The binder covers a stretch of β-strands on its target, along with nearby loop residues. The target is nitrate reductase from Cyanophyceae, or possibly one domain of it, and the binder is an antibody Fv.

Target sequence: MSFSLGKQFQKASSEKTKQIKQWIYQALEIDDEISISLSQLQCTEPGCPPIETVINVMTNPVQQYKIHKSIAEIEYTDISLLKQNK

Starting design: VH: QVQLVESGGGVVRPGRSLRLSCAASGFTFSYSAMNWVRQAPGKGLEWVAYISYNGSNKYYRDSVKGRFTISRDDSKNTLYLQMNSLRTEDTAVYYCARGPIDVNDDGGQIFPFDVWGLGTTVTVSS VL: DIVMTQSPLSLSVTPGEPASISCRSSQSLVDSDGDNYLDWYLQKPGHSPQLLIYLAAVRFSGVPDRFSGSGSGTEYTLKISRVEAEDVGVYYCMQDLGSTITFGQGTKLEIK

A model of the two together, with the target as the first chain:
Amino acid sequence: MSFSLGKQFQKASSEKTKQIKQWIYQALEIDDEISISLSQLQCTEPGCPPIETVINVMTNPVQQYKIHKSIAEIEYTDISLLKQNK
Amino acid sequence: QVQLVESGGGVVRPGRSLRLSCAASGFTFSYSAMNWVRQAPGKGLEWVAYISYNGSNKYYRDSVKGRFTISRDDSKNTLYLQMNSLRTEDTAVYYCARGPIDVNDDGGQIFPFDVWGLGTTVTVSS
Amino acid sequence: DIVMTQSPLSLSVTPGEPASISCRSSQSLVDSDGDNYLDWYLQKPGHSPQLLIYLAAVRFSGVPDRFSGSGSGTEYTLKISRVEAEDVGVYYCMQDLGSTITFGQGTKLEIK
């Protein structure tokens, strides 16, 4: 009975997203069997930067890192700094 | 400070139309995908419609496709749901919900719903 | 549509005891990158829903660590290690991998 007229245009992992994940594996020395996900969220708190990329390293428990840039703006130096801030 | 406020609900007979509005404040509305989610009295949550941050992609649940139209006006920070040919089964509280920032829009990410409005009630009765 | 089935549909829990809620999907919720597109929401009585968990296991900001999510593929679980009175409400799982978004039917949690 349910019929969808439109297809969801699933966001493919962009080349930038793949590049950032490679940088994370390298800079944080993460085992390549561990999954990494990226999300872009708007911060809901007062005074927070408007765009935030959340990096989830899917260990148990999940390890989370935040960069206040869009995925498109992230450079290797942003990732390398996560190692210092760990 | 981040707020979504719905309006435009009411009591109407089957076959009539209503237009819902959702006023957004406290965040950059033009960065977010937006959704409508409804809840019939005593029932669970049911997703209704999605619109990407720039309005280029719209998705609907099958039961409302062709009757409902989601739209946005970024100059007014407002999300809309035009509901035509209303049926008794459309009776529900309607929530607007904010999706994540979608800056690589080729279909958008639809999760998670991190901010929800208070809801507006639509009653369709004969 | 991907059908989401929750169990149990209701449970009563003594404060301080654990609770566990299951969610099954009719199709895998894992995308090509290995991400599980499964969220958990809580709707407290008289309130709008609020996000608890996304990507199956990631706690949303401000969610207490007594909440944890797990699972992959078609089977997912939300656990509350020690239930508190403020945890009362209806819990929903939601998928957003398919062509439409669908919720489970909800699990009502009550305090004994």

Every structure and outcome here is computed, and none comes from measurement. H: and L: mark the binder's heavy and light chains, and target residues have no prefix. Numbering runs sequentially along each chain and follows no antibody scheme.

At the start, the heavy chain gathers around target L41, Q42, T44 and I51, while the light chain meets S13, N56 and M58.

## Design 1: H:R98N

H:R98, in CDR-H3, only grazes Q42 and T44. Is the H:R98N variant worse at binding than the starting design?

Yes, it is predicted to be worse. No reliable pose emerges, and the arginine's faint contacts do not explain the loss.

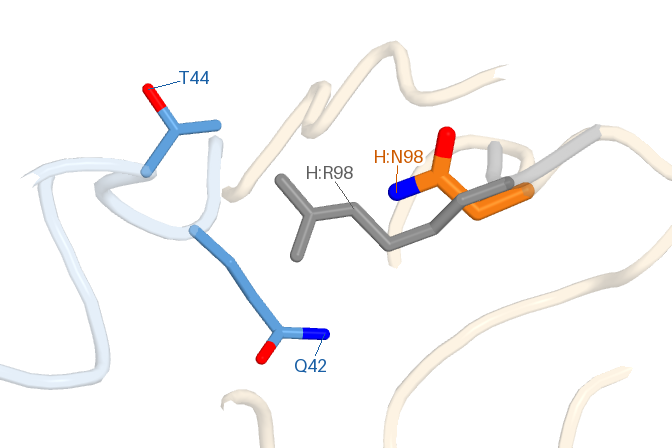
H:R98N near target Q42 and T44, with the old side chain gray, the new one orange and target residues blue. Throughout, dashed lines are the polar contacts of just the one model drawn; only those that persist from model to model count as bonds in the text.

## Design 2: L:Y54L

Framework residue L:Y54 lightly brushes S39, L41, V54, N56 and Q64. Does L:Y54L push affinity up or down?

Down, by prediction. The binder's placement becomes uncertain. Leucine lacks tyrosine's reach and hydroxyl, which may suit this partly polar patch.

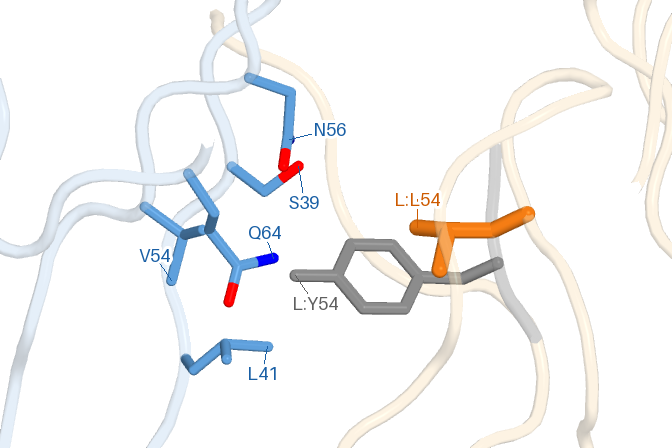
L:Y54L with target S39, L41, V54, N56 and Q64.

## Design 3: H:N104Y and H:D106N

In CDR-H3, H:N104 has no lasting target contact and H:D106 just reaches A12. Would you estimate that H:N104Y with H:D106N strengthens, weakens or preserves binding?

The pair weakens predicted binding and yields no dependable pose. Added bulk or lost charge might disturb the loop, but the contacts offer no explanation.

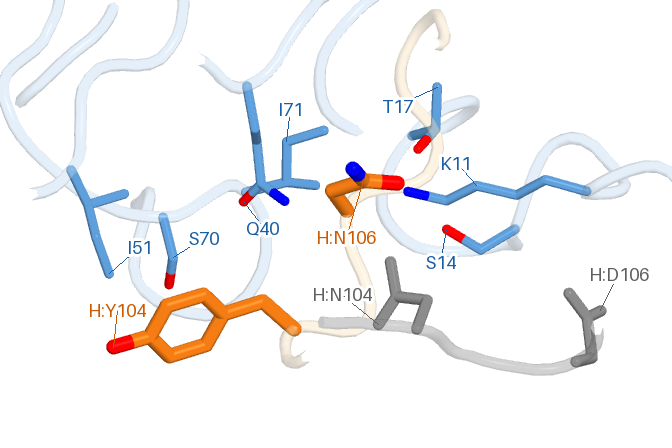
H:N104Y and H:D106N, with target residues including K11, S14, T17 and Q40.

## Design 4: L:D35N

L:D35, in CDR-L1, makes marginal contact with S35 and S37. Is the L:D35N variant worse at binding than the running best?

No, it is predicted to be better, and it becomes the running best. The pose shifts, and L:N35 hydrogen-bonds to S35 and the backbone of I36. Asparagine is about the size of aspartate but can donate hydrogen bonds as well as accept them, which probably suits this site.

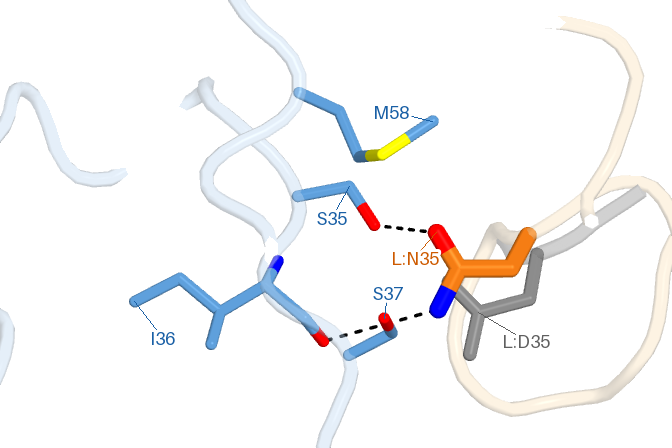
L:D35N with target S35, I36, S37 and M58.

## Design 5: H:T28A and H:D105L

The backbone of H:T28, in CDR-H1, hydrogen-bonds to Q42, while H:D105, in CDR-H3, skims S14. In your opinion, do H:T28A and H:D105L raise or lower affinity?

They lower the computed affinity. H:A28 keeps the backbone bond, and H:L105 finds no steady partner. As the pose shifts, H:Y50 gains contact with F9 and H:Y59 with Q8, but H:I101 leaves I51. That lost packing, or an exposed leucine, may outweigh the gains.

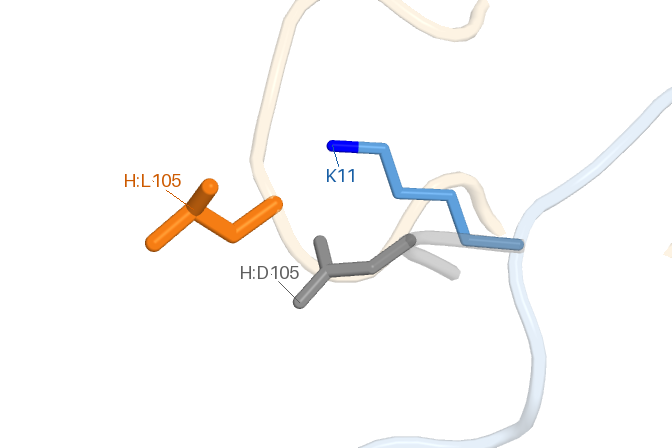
H:D105L with target K11.

## Design 6: H:I101Q and L:V58Q

H:I101, in CDR-H3, shares a backbone hydrogen bond with Q40 and lies against Q40, Q42 and I51. L:V58, in CDR-L2, rests on N56, M58 and V62. Do H:I101Q and L:V58Q strengthen, weaken or preserve binding?

They greatly weaken it in the prediction, leaving no credible pose. Two hydrophobic contacts turn polar at once, and either could be responsible.

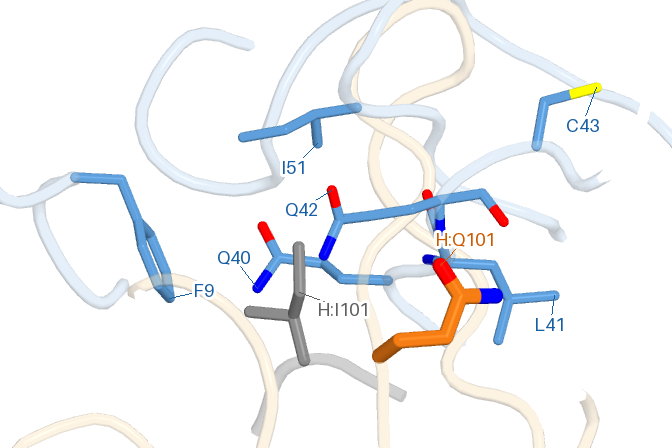
H:I101Q, with target residues including Q40, L41, Q42 and I51.

## Design 7: L:N35Y

L:N35 hydrogen-bonds to S35 and the I36 backbone. Does the L:N35Y variant bind less well than the running best?

Yes, far less well by prediction, and its position is unresolved. With asparagine ahead of both aspartate and tyrosine, the site seems to prefer a compact, neutral hydrogen-bond donor.

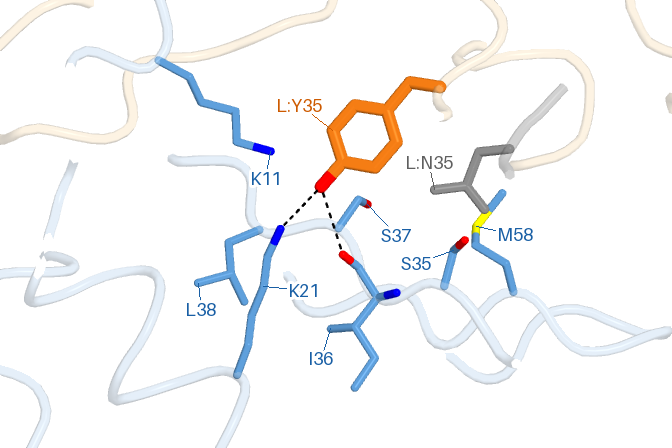
L:N35Y, with target residues including S35, I36, S37 and L38.

## Design 8: H:R98N and H:D105P

Within CDR-H3, H:R98 brushes Q42 and T44, and H:D105 brushes S14. Which way do H:R98N and H:D105P move affinity?

Sharply down, as modelled, with no trustworthy pose. H:R98N is already unfavorable alone in the starting design. Proline may also constrain the loop, though its share cannot be separated.

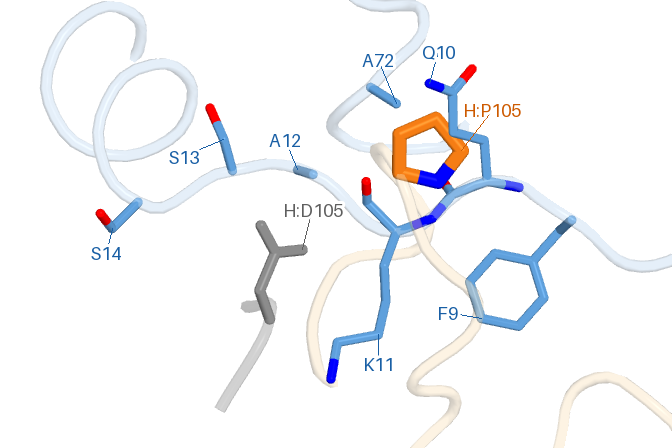
H:D105P, with target residues including K11, A12, S13 and S14.

## Design 9: H:D102V and L:V58Y

H:D102, in CDR-H3, has no consistent target partner, while L:V58 sits against N56, M58 and V62. What is your best estimate of binding after H:D102V and L:V58Y: stronger, weaker or unchanged?

Much weaker, by this prediction. The complex cannot be modelled reliably. Tyrosine may crowd a site that fits valine, or the lost aspartate may help shape CDR-H3.

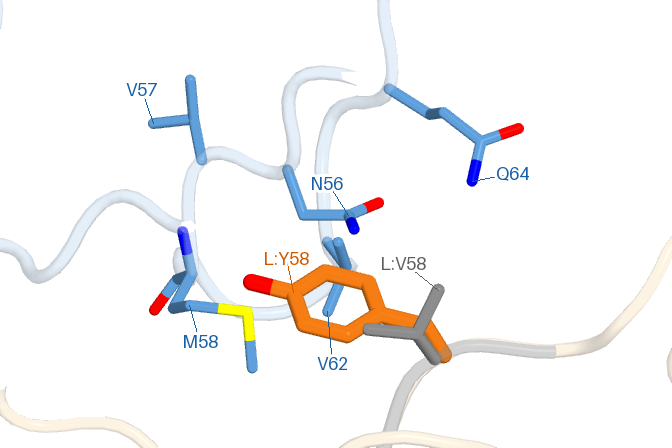
L:V58Y with target N56, V57, M58, V62 and Q64.

## Design 10: H:Y31R

H:Y31, in CDR-H1, leans on Q42 and I51. Is the H:Y31R variant worse at binding than the running best?

Yes, it is predicted to be far worse, with no settled pose. A flexible, charged arginine is probably a poor substitute for an aromatic ring against hydrophobic I51.

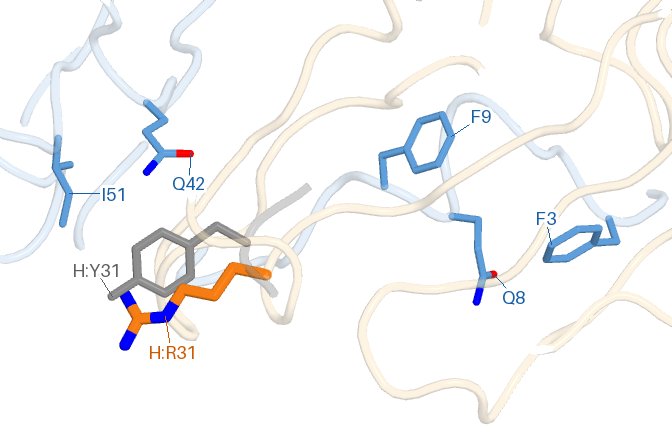
H:Y31R with target F3, Q8, F9, Q42 and I51.

## Design 11: H:R98F and L:Y54F

H:R98 grazes Q42 and T44, and in the running best L:Y54 hydrogen-bonds to N56. Do H:R98F and L:Y54F push affinity up or down?

Far down, by computation, and the pose is uncertain. Phenylalanine lacks the hydroxyl that presumably bonds to N56, but losing the arginine could matter as much.

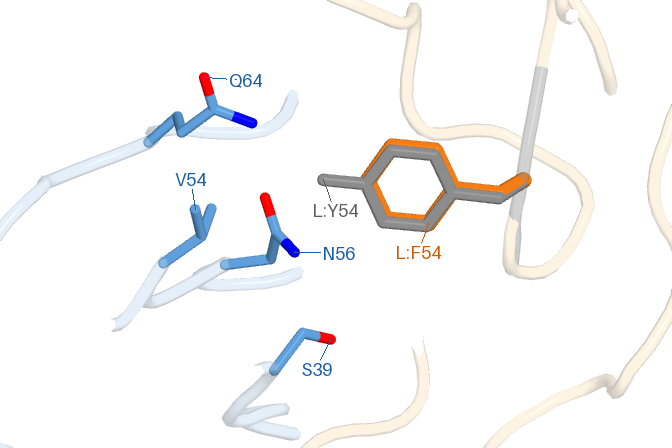
L:Y54F with target S39, V54, N56 and Q64.

## Design 12: H:R98W

H:R98 still has only slight contact with Q42 and T44. Would you expect H:R98W to strengthen, weaken or preserve binding?

It severely weakens predicted binding, and no clear pose results. Designs with asparagine, phenylalanine or tryptophan here all lose ground, suggesting that arginine's charge or shape supports the base of CDR-H3.

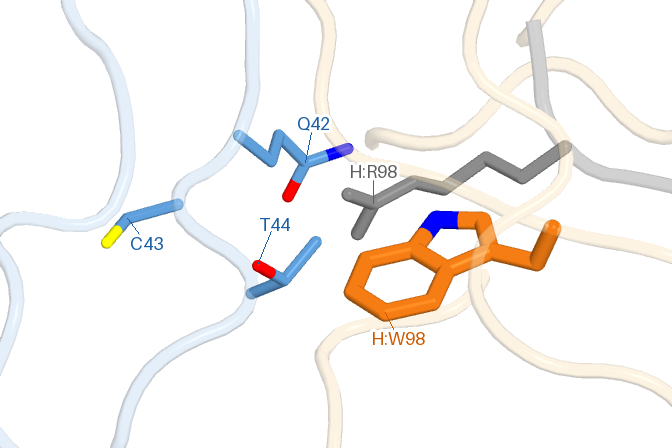
H:R98W with target Q42, C43 and T44.

## Design 13: H:F27A and H:V115I

H:F27, in CDR-H1, presses against Q42, while H:V115, in CDR-H3, makes no regular target contact. Is the variant with H:F27A and H:V115I a poorer binder than the running best?

Yes, much poorer in the prediction, and it cannot be placed with confidence. Removing the ring may leave a gap beside Q42, although H:V115I could contribute.

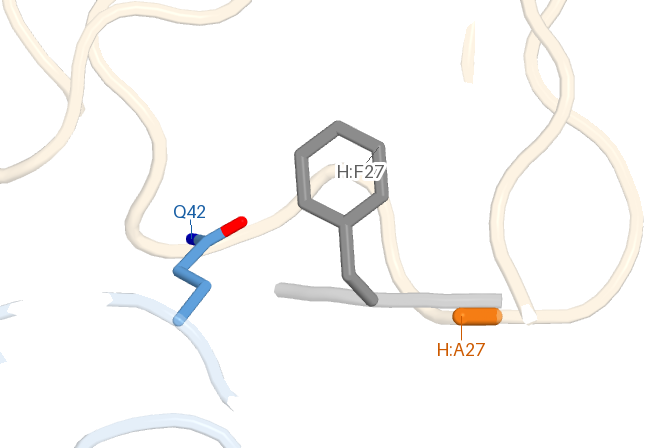
H:F27A with target Q42.

## Design 14: H:F27N

The H:F27 ring lies against Q42. Do you think H:F27N alone sends affinity up or down?

Down, as computed, with the pose left in doubt. This single mutation supports the inference that the ring matters, whether by meeting Q42 or by bracing CDR-H1.

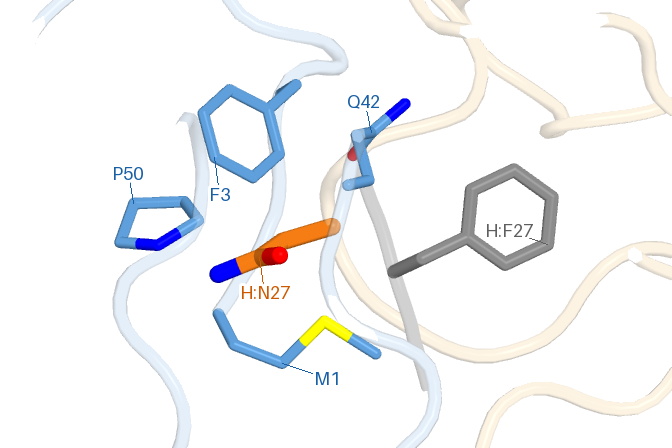
H:F27N with target M1, F3, Q42 and P50.

## Design 15: H:I101V and H:P112L

In CDR-H3, H:I101 pairs backbones with Q40 and contacts Q40, Q42 and I51, while H:P112 has no stable target contact. Do H:I101V and H:P112L strengthen, weaken or preserve binding?

They greatly strengthen predicted binding, and both join the running best. In a shifted pose, H:V101 keeps those contacts, adds a hydrogen bond from its backbone to Q40, and meets L41, as does H:L112. The H:V103 backbone also bonds to Q40, and H:Y31 trades Q42 for P50.

The smaller valine may let the loop settle along the target strand while leucine covers hydrophobic L41. Neither mutation is tested alone, so the credit belongs to the pair.

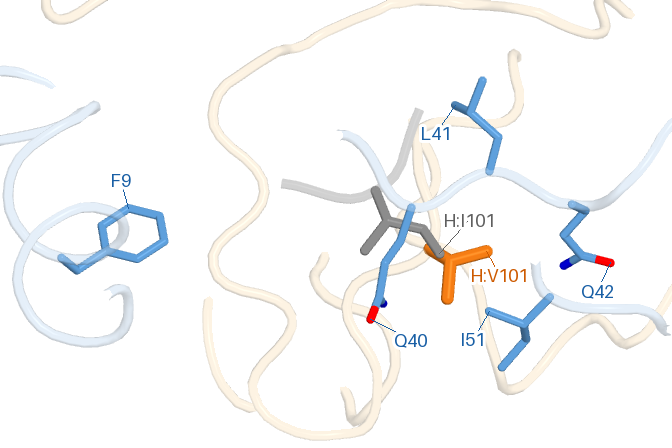
H:I101V with target F9, Q40, L41, Q42 and I51.

## Design 16: L:A57L and L:L97F

L:A57, in CDR-L2, scarcely reaches M58 and V62, and L:L97, in CDR-L3, skims K7. Is the variant with L:A57L and L:L97F worse at binding than the running best?

No, it is predicted to be better, and both mutations are kept. L:L57 rests on M58, while L:F97 lies against K7 and Q8 and forms backbone-to-backbone hydrogen bonds with them. Elsewhere, H:Y59 gains contact with S4, H:F111 with L5, and L:D31 with K7. The larger side chains plausibly fill space beside M58 and help seat the target's N-terminal segment, though their separate effects are unknown.

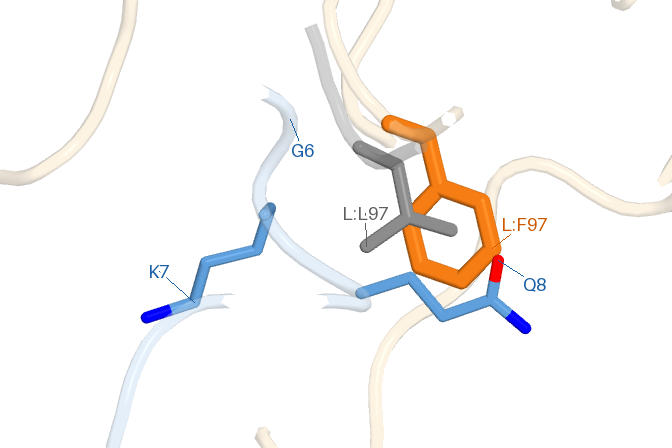
L:L97F with target G6, K7 and Q8.

## The overall best

Design 16 is the overall best and is predicted to bind far better than the start. It carries H:I101V, H:P112L, L:D35N, L:A57L and L:L97F.

Final design: VH: QVQLVESGGGVVRPGRSLRLSCAASGFTFSYSAMNWVRQAPGKGLEWVAYISYNGSNKYYRDSVKGRFTISRDDSKNTLYLQMNSLRTEDTAVYYCARGPVDVNDDGGQIFLFDVWGLGTTVTVSS VL: DIVMTQSPLSLSVTPGEPASISCRSSQSLVDSDGNNYLDWYLQKPGHSPQLLIYLALVRFSGVPDRFSGSGSGTEYTLKISRVEAEDVGVYYCMQDFGSTITFGQGTKLEIK

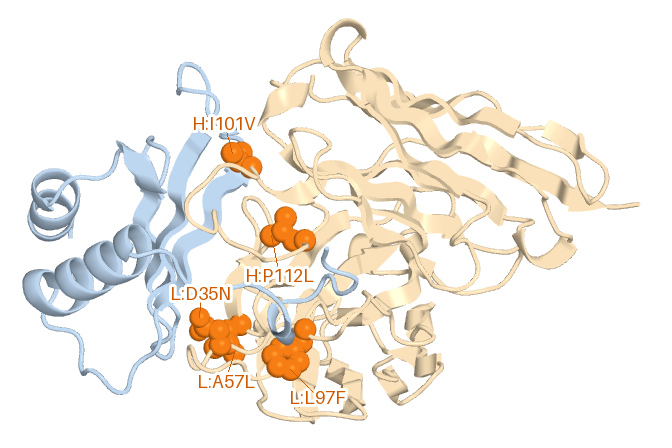
The whole final complex, with the target pale blue, the binder pale orange and the side chains that differ from the start as orange spheres.

## What this target wants

Around target Q40, L41, Q42 and I51, the predictions favor backbone hydrogen bonds flanked by well-fitted hydrophobic side chains: compact H:V101 together with H:L112, and aromatic rings at H:F27 and H:Y31. H:S32 and the H:T28 backbone bond to Q42. Arginine is preferred at H:R98, which lies against Q42 in the final design.

On the light chain, they favor a small neutral amide at L:N35 for S35 and I36, tyrosine at L:Y54 for N56, and aliphatic side chains at L:L57 and L:V58 for M58. CDR-L3, including aromatic L:F97, pairs its backbone with target L5 through Q8.

The predictions argue against making the hydrophobic contacts polar or charged, putting a bulky ring at L:N35, or replacing H:R98 or L:Y54 because their contacts look slight. Designs that remove an aspartate at H:D102, H:D105 or H:D106 also fare worse, though each carries a second mutation, so that warning is less certain.